Side-chain substitutions in a minibinder against a Gilvimarinus leucine-rich repeat protein

The binder covers a surface of the target made up of one side of a helix, an adjacent loop and a row of neighbouring strands. The target is a leucine-rich repeat domain-containing protein from Gilvimarinus, possibly a single domain of it, and the binder is a helical protein of 71 residues.

Target sequence: MKTLIRAAALTLIGGCSQYDISVNDNVVYTPKPLLKESSISDENLKTCIEQAIQDRKVTAVSQLTRLQCSHAGVTNLAGLERYFAIAELDLADNQITDISTLGRLGKLTLLHLENNHISDAAPLLSLIKLTDVNLEGNSDVQCRDLQQVKQAVTENNGSILLPEHC

Starting binder: SNYSEAELDAIAERLTADIERRVRKLQKRQGPSPHMSPDARQLIRNIINQYEKKGYPKEVIDELRKQLLGE

Modelled complex:
């Protein structure tokens, strides 16, 4: 019996996709589609994530390990917890007040939050891998929890920048 | 828009200087590079998008995207 698999592989060429290539003895190589962002309600944050997905060719949630979203007008972080693999996050110079979502991003090592409107830093207490933290320019932040955050960052041989009133 | 060409040029110069300052601060953290990093490009996009939402002239926004992002 002749194997029909080789004949079927030869007939797969010419779909509507940008690239489906099939050759006689070769493995068919179909690029994975880019990850579709669907969890973020803040349009500015969504734009950052969608652009990062395109730039880094992200096809799975676990592949998004780094996000630059400073100076973006971000106000709401709801849905960011989907991206559990983020290790480096720049949210500087936004309009953020509630950082409770960040407490669920347990892989964070770099977290830049300078020049926001954060008052409650308690969510940072769960982030045990932090090594680079900036909270400058959060003029109303409560300093109580930041001493524990500073101790944890110091134990990781890291660096933390706090507002002057702390 | 109701801006003269001189006014548009002054706005573009001011916004370019602001972008360069913020990009330089980012690059200082990440070390020198002969090429614009993906993070710097994303930062430039973010800043220009916010200028557009603030209502800066379209002529300036389009020029910033063309000159800084190649778009």
């Amino acid at each position: 019996m002749k194997t029909l698999i080789r004949a079927a592989a030869l007939t797969l060429i010419g779909g509507c996709s940008q690239y489906d290539i099939s050759v006689n003895d070769n493995v068919v190589y179909t690029p994975k589609p880019l990850l579709k962002e669907s969890s973020i309600s803040d349009e500015n944050l969504k734009t950052c994530i969608e652009q990062a997905i395109q730039d880094r060719k992200v096809t799975a949630v676990s592949q998004l390990t780094r996000l630059q979203c400073s100076h973006a007008g971000v106000t709401n972080l709801a849905g960011l917890e989907r991206y559990f693999a983020i290790a480096e996050l720049d949210l500087a110079d936004n309009q953020i007040t509630d950082i409770s979502t960040l407490g669920r991003l347990g892989k964070l090592t770099l977290l830049h939050l300078e020049n926001n409107h954060i008052s409650d830093a308690a969510p940072l207490l769960s982030l045990i891998k932090l090594t680079d933290v900036n909270l400058e320019g959060n003029s109303d932040v409560q300093c109580r929890d930041l001493q524990q955050v500073k101790q944890a960052v110091t134990e990781n041989n890291g660096s933390i920048l706090l507002p002057e009133h702390c | 828009s109701n801006y003269s060409e001189a006014e548009l040029d002054a706005i573009a110069e001011r916004l370019t200087a602001d972008i360069e300052r913020r990009v330089r601060k980012l690059q200082k953290r990440q070390g020198p590079s002969p090429h614009m990093s993906p993070d710097a490009r994303q930062l430039i996009r973010n800043i220009i998008n916010q200028y557009e939402k603030k209502g800066y002239p379209k002529e300036v926004i389009d020029e910033l995207r063309k000159q800084l992002l190649g778009e």

Each trial alters the best design so far, called the parent, and is compared with it. All structures and effects on binding are computed, and only experiments could confirm them.

Trial 1 changes binder asparagine 46 to serine. Asn46, in the second helix, hydrogen-bonds to the backbone of target Ser70 and rests against Ala72. The variant ranks far worse, and no reliable bound arrangement emerges. Serine is probably too short to reach the loop backbone as the amide does. The starting design remains the parent.

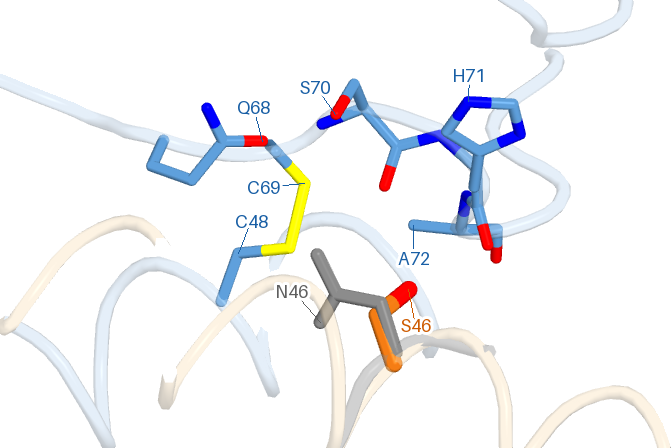
Asparagine 46 to serine, overlaid on the parent's pose near target Ser70 and Ala72, with the old side chain gray, the new one orange and target residues blue. Each close-up shows one of several predicted models, with close polar atoms joined by dashes; a bond that most other predictions lack is treated as absent in the text.

Trial 2 combines lysine 25 to tyrosine, in the first helix, with leucine 68 to phenylalanine, in the third. Neither original residue contacts the target consistently. The pair is predicted to bind better and is carried forward. Tyr25 grazes target Glu114 and Asn134, while Phe68 lies against target Ile5. Elsewhere, binder Asp9 engages target Lys2, and binder His35 meets target Arg66. The rings may add buried surface, but their contributions cannot be separated.

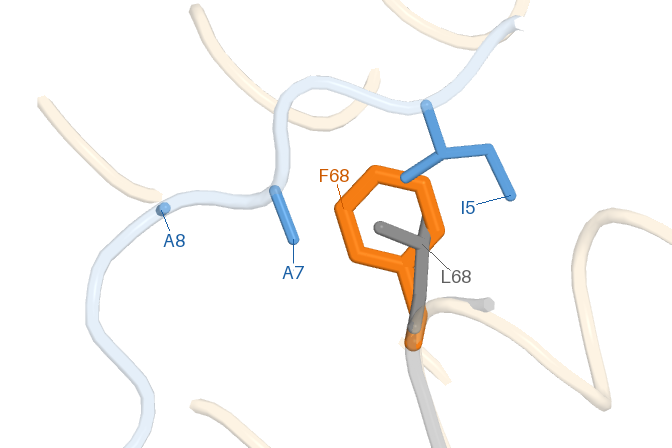
Leucine 68 to phenylalanine near target Ile5, with the old binder overlaid on the new pose.

Trial 3 revisits both positions with tyrosine 25 to histidine and phenylalanine 68 to tryptophan, replacing the rings beside target Glu114 and Ile5, respectively. This design ranks worse and is dropped. Neither new residue keeps a lasting contact, and binder His35 leaves target Arg66. Histidine may be too short or tryptophan too bulky, and either could account for the decline.

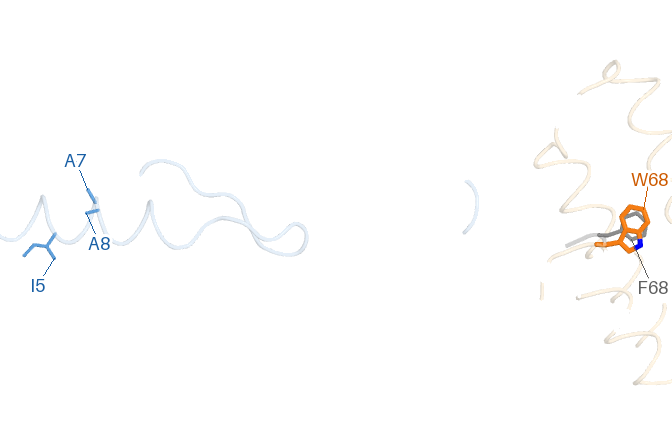
Phenylalanine 68 to tryptophan beside target Ile5, Ala7 and Ala8.

Trial 4 makes two substitutions in the first helix, glutamate 5 to tyrosine and leucine 26 to isoleucine. Glu5 brushes target Met1 and Lys2, and Leu26 brushes target Gln68 and Asp90. Predicted binding is far worse, so the parent stands. Tyr5 finds no regular partner, Ile26 only skims Gln68, and the binder shifts, losing the contacts of its Asp9 and His35. The lost charge near Lys2 or the branching of isoleucine within a helix could be responsible.

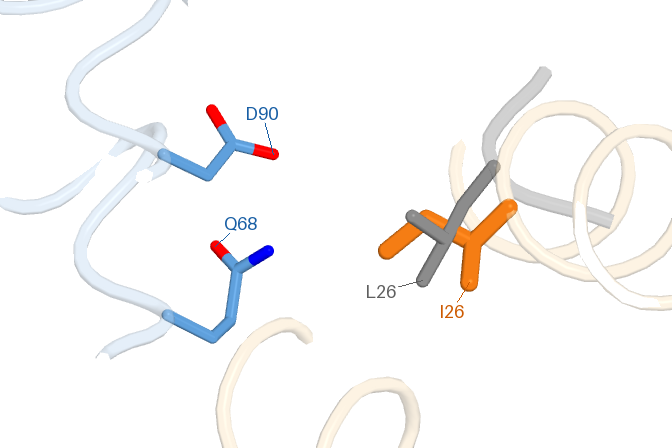
Leucine 26 to isoleucine near target Gln68 and Asp90.

Trial 5 changes arginine 45 to glutamine. This second-helix arginine lies along target Gln51 and forms a salt bridge with Asp55. The substitution ranks far worse and is not kept. Gln45 still meets Gln51, but a shorter, neutral side chain cannot form the salt bridge, which suggests that positive charge suits this part of the target helix.

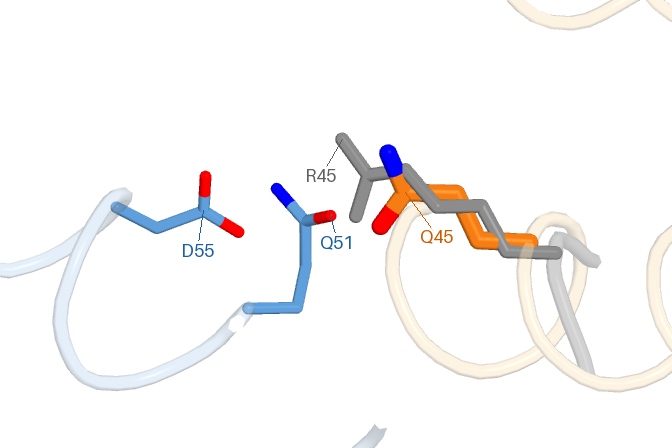
Arginine 45 to glutamine beside target Gln51 and Asp55.

Trial 6 changes serine 37 to glutamate, near the start of the second helix, where the serine lightly touches target Leu12 and Ile13. The variant is predicted to bind better and becomes the parent. Glu37 rests against target Thr11, although binder Asp39 loses its salt bridge with target Arg56 and binder Asp9 loses some contact with target Lys2. Longer reach may help, as may a negative charge at the amino end of a helix.

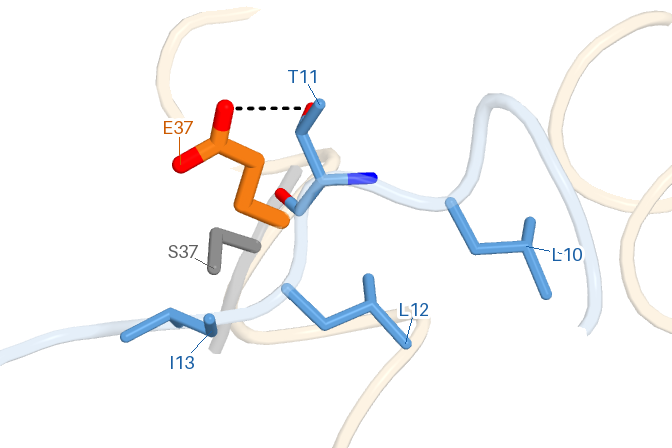
Serine 37 to glutamate alongside target Leu10, Thr11, Leu12 and Ile13.

Trial 7 changes glutamine 42 to methionine. Gln42, in the second helix, sits against target Gln51 and Gln68. The ranking is essentially unchanged, and glutamine stays. Met42 keeps both neighbours and also reaches Ala52. The position seems to need a side chain of about this length, with polarity mattering little.

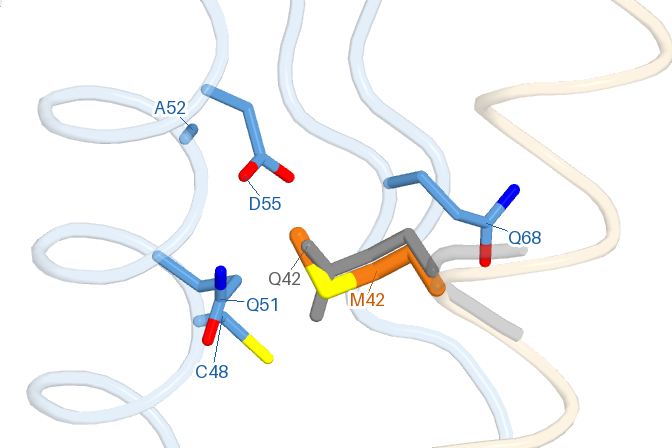
Glutamine 42 to methionine among target Gln51, Ala52 and Gln68.

In trial 8, glutamine 30 to tyrosine replaces a first-helix residue that has only glancing contact with target Arg66. The design ranks worse and is set aside. Tyr30 hydrogen-bonds to target Asp90 and leans on His112, so the new contacts do not explain the result. One possibility is that stripping water from the aspartate costs more than the bond returns.

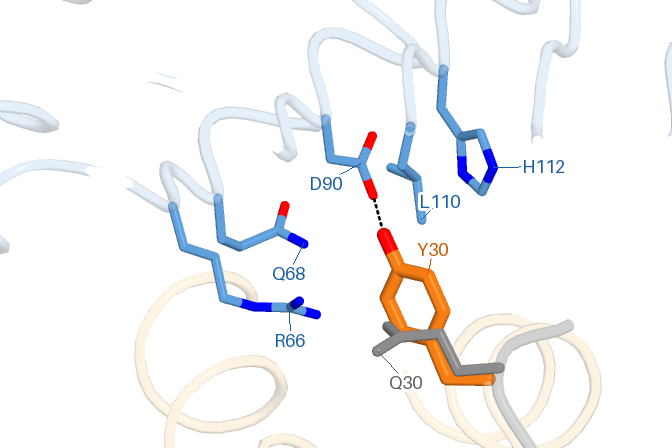
Glutamine 30 to tyrosine near target Arg66, Asp90 and His112.

Trial 9 changes glutamine 50 to tryptophan in the second helix. In the parent, Gln50 hydrogen-bonds to target Asn44 and to the backbone of Ala72, against which it also rests. The variant is predicted to bind far worse and is discarded. Trp50 lies over target His71 and Gly73 and makes neither hydrogen bond. An amide can both donate and accept such bonds, and a large ring appears to be a poor replacement here.

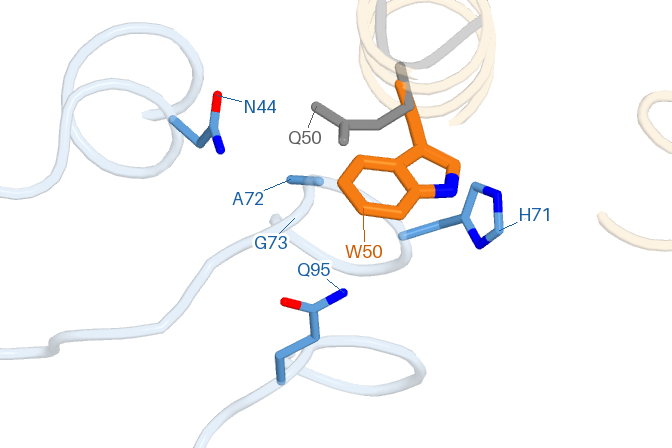
Glutamine 50 to tryptophan near target Asn44, His71, Ala72 and Gly73.

Trial 10 changes valine 60 to leucine in the third helix, where the valine just reaches target Met1. The two designs rank about equally, and the parent is retained. Leu60 makes fuller contact with Met1, but a chain terminus is often mobile and probably offers little support.

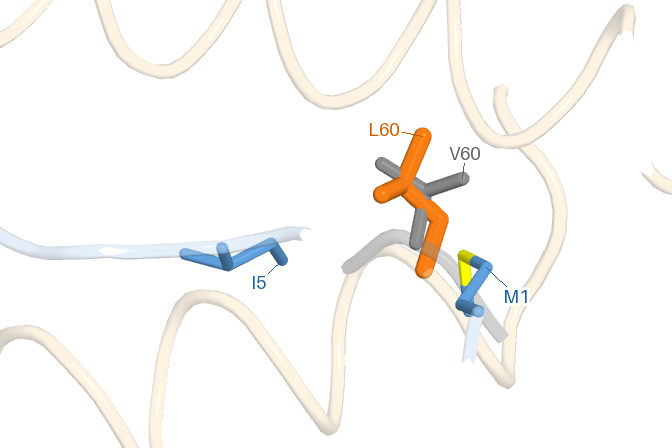
Valine 60 to leucine beside target Met1 and Ile5.

Trial 11 changes alanine 40 to valine, at a second-helix position with no persistent target contact. Valine ranks worse, so alanine stays. Val40 also lacks a partner, though binder Asp39 regains target Arg56 and binder Gln42 reaches target Cys48. These contacts do not account for the decline, which may reflect valine's weaker tendency to form a helix.

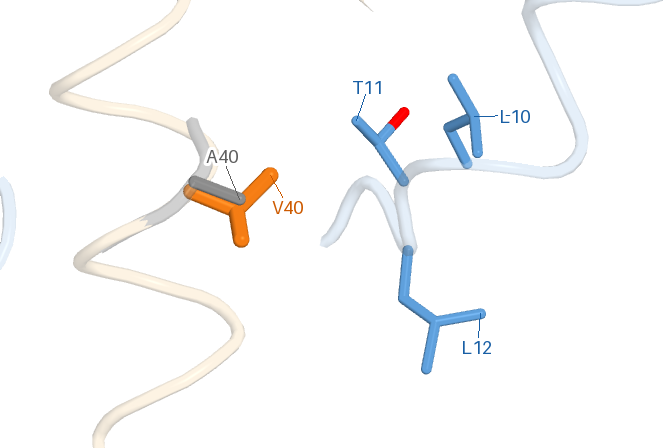
Alanine 40 to valine near target Leu10, Thr11 and Leu12.

Trial 12 pairs leucine 43 to tryptophan with asparagine 46 to histidine. Leu43 fits against target Ser70 and His71, while Asn46 hydrogen-bonds to the backbone of target Gln68 and Ser70 and touches Ala72. The pair ranks far worse and is rejected. The binder cannot be placed on the target with confidence. Larger rings may crowd the loop and disrupt the backbone bonds, though neither substitution can be singled out.

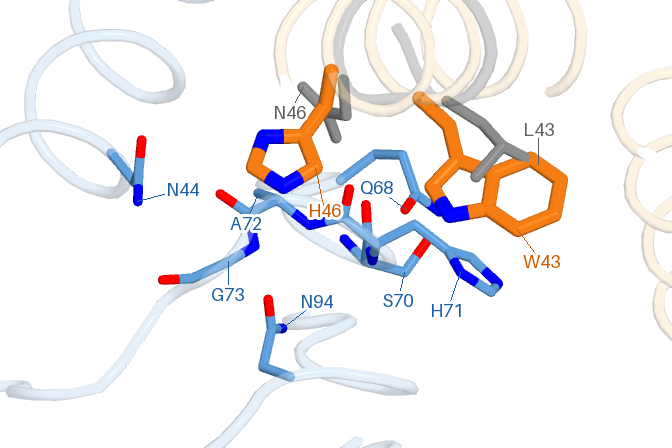
Leucine 43 to tryptophan and asparagine 46 to histidine, overlaid on the parent's pose near target Gln68, Ser70, His71 and Ala72.

Trial 13 replaces the same loop-facing residues through leucine 43 to tyrosine and asparagine 46 to glutamate. Predicted binding is again far worse, and the parent is unchanged. This variant also lacks a dependable pose. Glutamate cannot normally donate a hydrogen bond to a backbone carbonyl, and tyrosine may not fit the space leucine occupies. The serine, histidine and glutamate variants are all consistent with a need for asparagine's particular geometry, but only serine is tested alone.

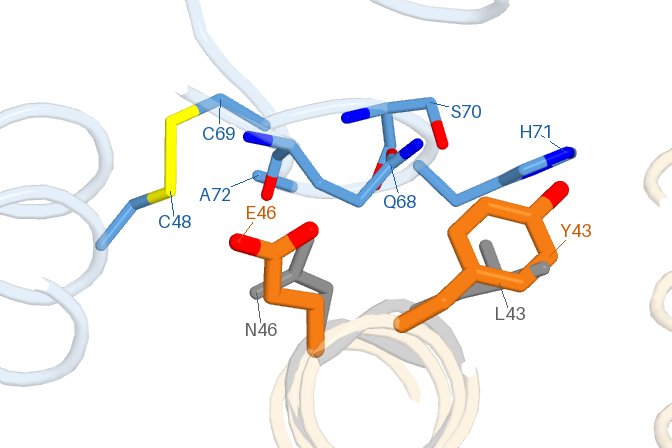
Leucine 43 to tyrosine and asparagine 46 to glutamate, overlaid on the parent's pose near target Gln68, Ser70, His71 and Ala72.

Trial 14 changes arginine 22 to alanine in the first helix. Arg22 hydrogen-bonds to target His71 and lies against it. The variant ranks better and is adopted as the parent. Ala22 makes only faint contact with His71, while binder Tyr25 now settles against target Glu114. Removing a long, flexible side chain may let the helix seat more closely, apparently outweighing the lost bond.

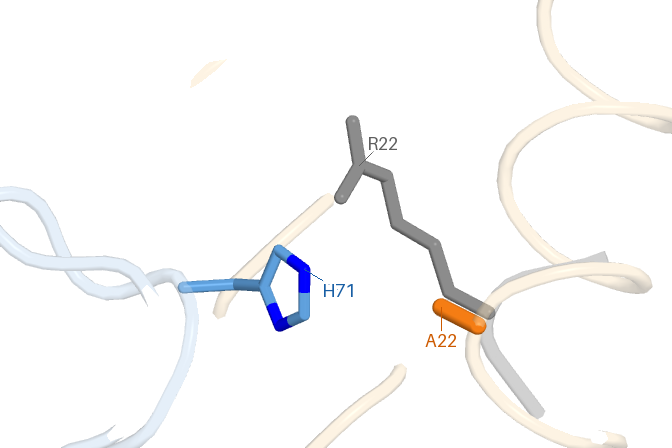
Arginine 22 to alanine beside target His71.

Trial 15 changes arginine 29 to aspartate. This first-helix arginine covers target His112 and forms salt bridges with Glu114 and Glu136. The charge reversal is predicted to bind worse and is not carried forward. Asp29 hydrogen-bonds to His112, but the salt bridges disappear, as does the close contact between binder Tyr25 and Glu114. The acidic patch probably repels another carboxylate.

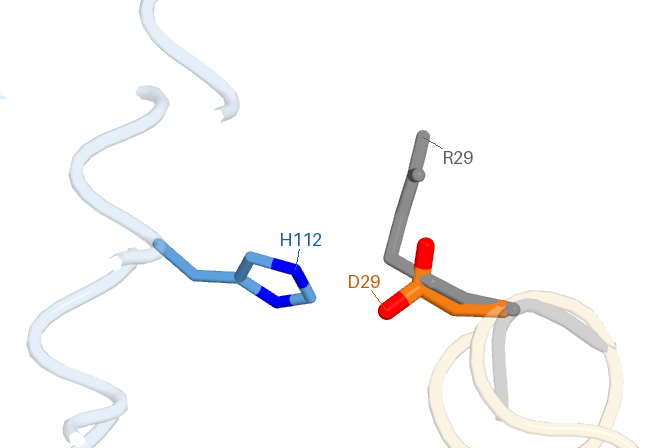
Arginine 29 to aspartate beside target His112, with the old binder overlaid on the new pose.

Trial 16 repeats glutamine 42 to methionine on the Ala22 parent, where Gln42 still touches target Gln51 and Gln68. Once more the ranking hardly moves, and glutamine is retained. Methionine adds target Ala52 as before, while binder Tyr25 loses its close fit with target Glu114. The position again appears to tolerate either side chain.

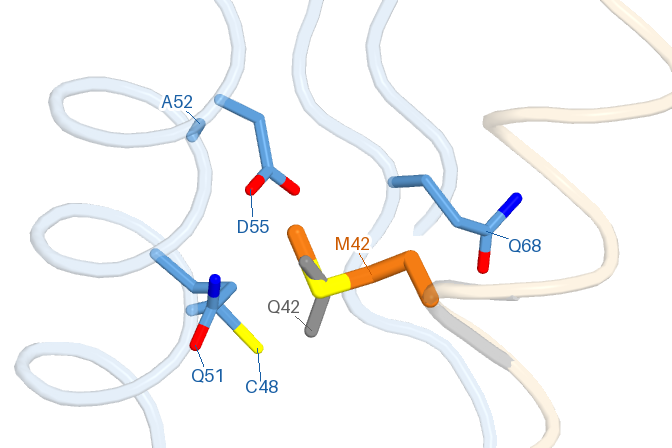
Glutamine 42 to methionine near target Gln51, Ala52 and Gln68, with the old binder overlaid on the new pose.

Trial 17 applies glutamine 30 to tyrosine to this same parent, in which Gln30 grazes target Arg66. It ranks worse here too and is dropped. Tyr30 bonds to target Asp90 and contacts Leu110 and His112. Binder Asp39 and Arg45 regain salt bridges with target Arg56 and Asp55, respectively, while binder Tyr25 slips from target Glu114. The added contacts again bring no advantage, and the cause is unclear.

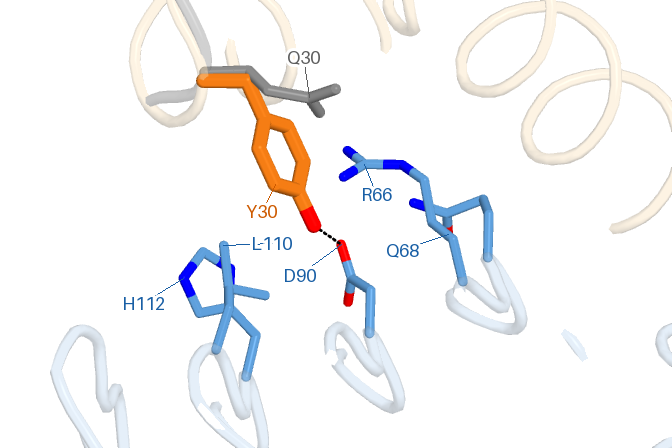
Glutamine 30 to tyrosine near target Asp90, Leu110 and His112, with the old binder overlaid on the new pose.

Trial 18 combines glutamine 30 to tyrosine with proline 38 to aspartate. Gln30 skims target Arg66, and Pro38, early in the second helix, has no regular partner. The combination ranks about level with the parent, which is kept. Tyr30 makes the same contacts as in trial 17, and Asp38 makes no lasting ones. Binder Arg29 trades target Glu114 for Asp132, and binder Tyr25 also leaves Glu114. Since tyrosine alone ranks worse, the aspartate appears to offset its cost, perhaps by stabilizing the start of the helix.

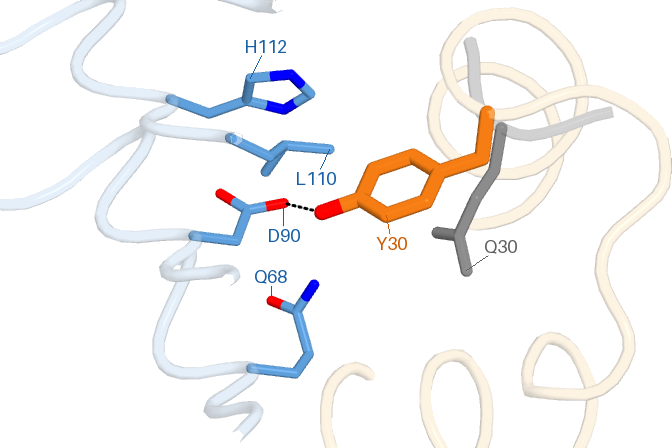
Glutamine 30 to tyrosine near target Gln68, Asp90, Leu110 and His112, with the old binder overlaid on the new pose.

The best design overall comes from trial 14. It carries arginine 22 to alanine, lysine 25 to tyrosine, serine 37 to glutamate and leucine 68 to phenylalanine. It ranks far better than the starting binder, and its interface is predicted with confidence.

Final binder: SNYSEAELDAIAERLTADIERAVRYLQKRQGPSPHMEPDARQLIRNIINQYEKKGYPKEVIDELRKQFLGE

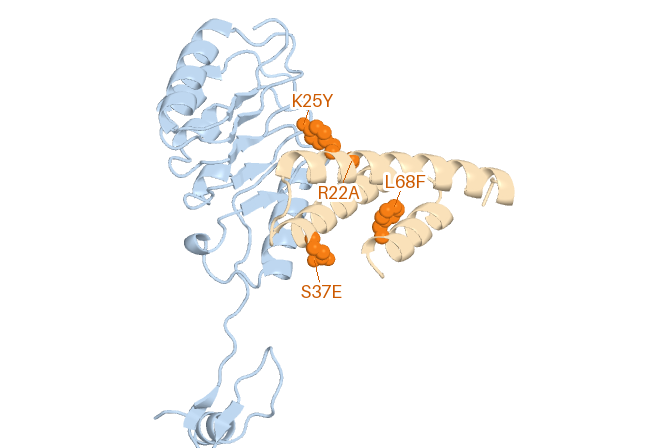
The whole final complex, with the target pale blue, the binder pale orange and the side chains that differ from the start as orange spheres.

The predictions favor a binder whose second helix fits closely along the target loop from Ser70 to Ala72. Amides at binder positions 46 and 50 bond to the target backbone, while binder Leu43 and Ile47 provide moderately sized nonpolar surfaces against target His71. Binder Asp39 pairs with target Arg66, and binder Lys53 bonds to target Asn44. Position 42 accepts glutamine or methionine. Arginine is preferred to glutamine at position 45, although its salt bridge with target Asp55 comes and goes and is absent from the final model.

On the first helix, the predictions favor a positive side chain at position 29, facing target Glu114 and Glu136, and a small one at position 22. Tyr25 hydrogen-bonds to target Glu114 in the final model, but its benefit is never separated from that of binder Phe68. That phenylalanine and binder Glu37 accompany better rankings, though neither is among the main contacts of the final interface. The predictions argue against replacing Asn46, crowding the loop with aromatic rings, reversing the charge at position 29, and introducing tyrosine alone at position 30 or valine at position 40. Preserving the bonds to the loop backbone appears to matter more than adding contacts elsewhere.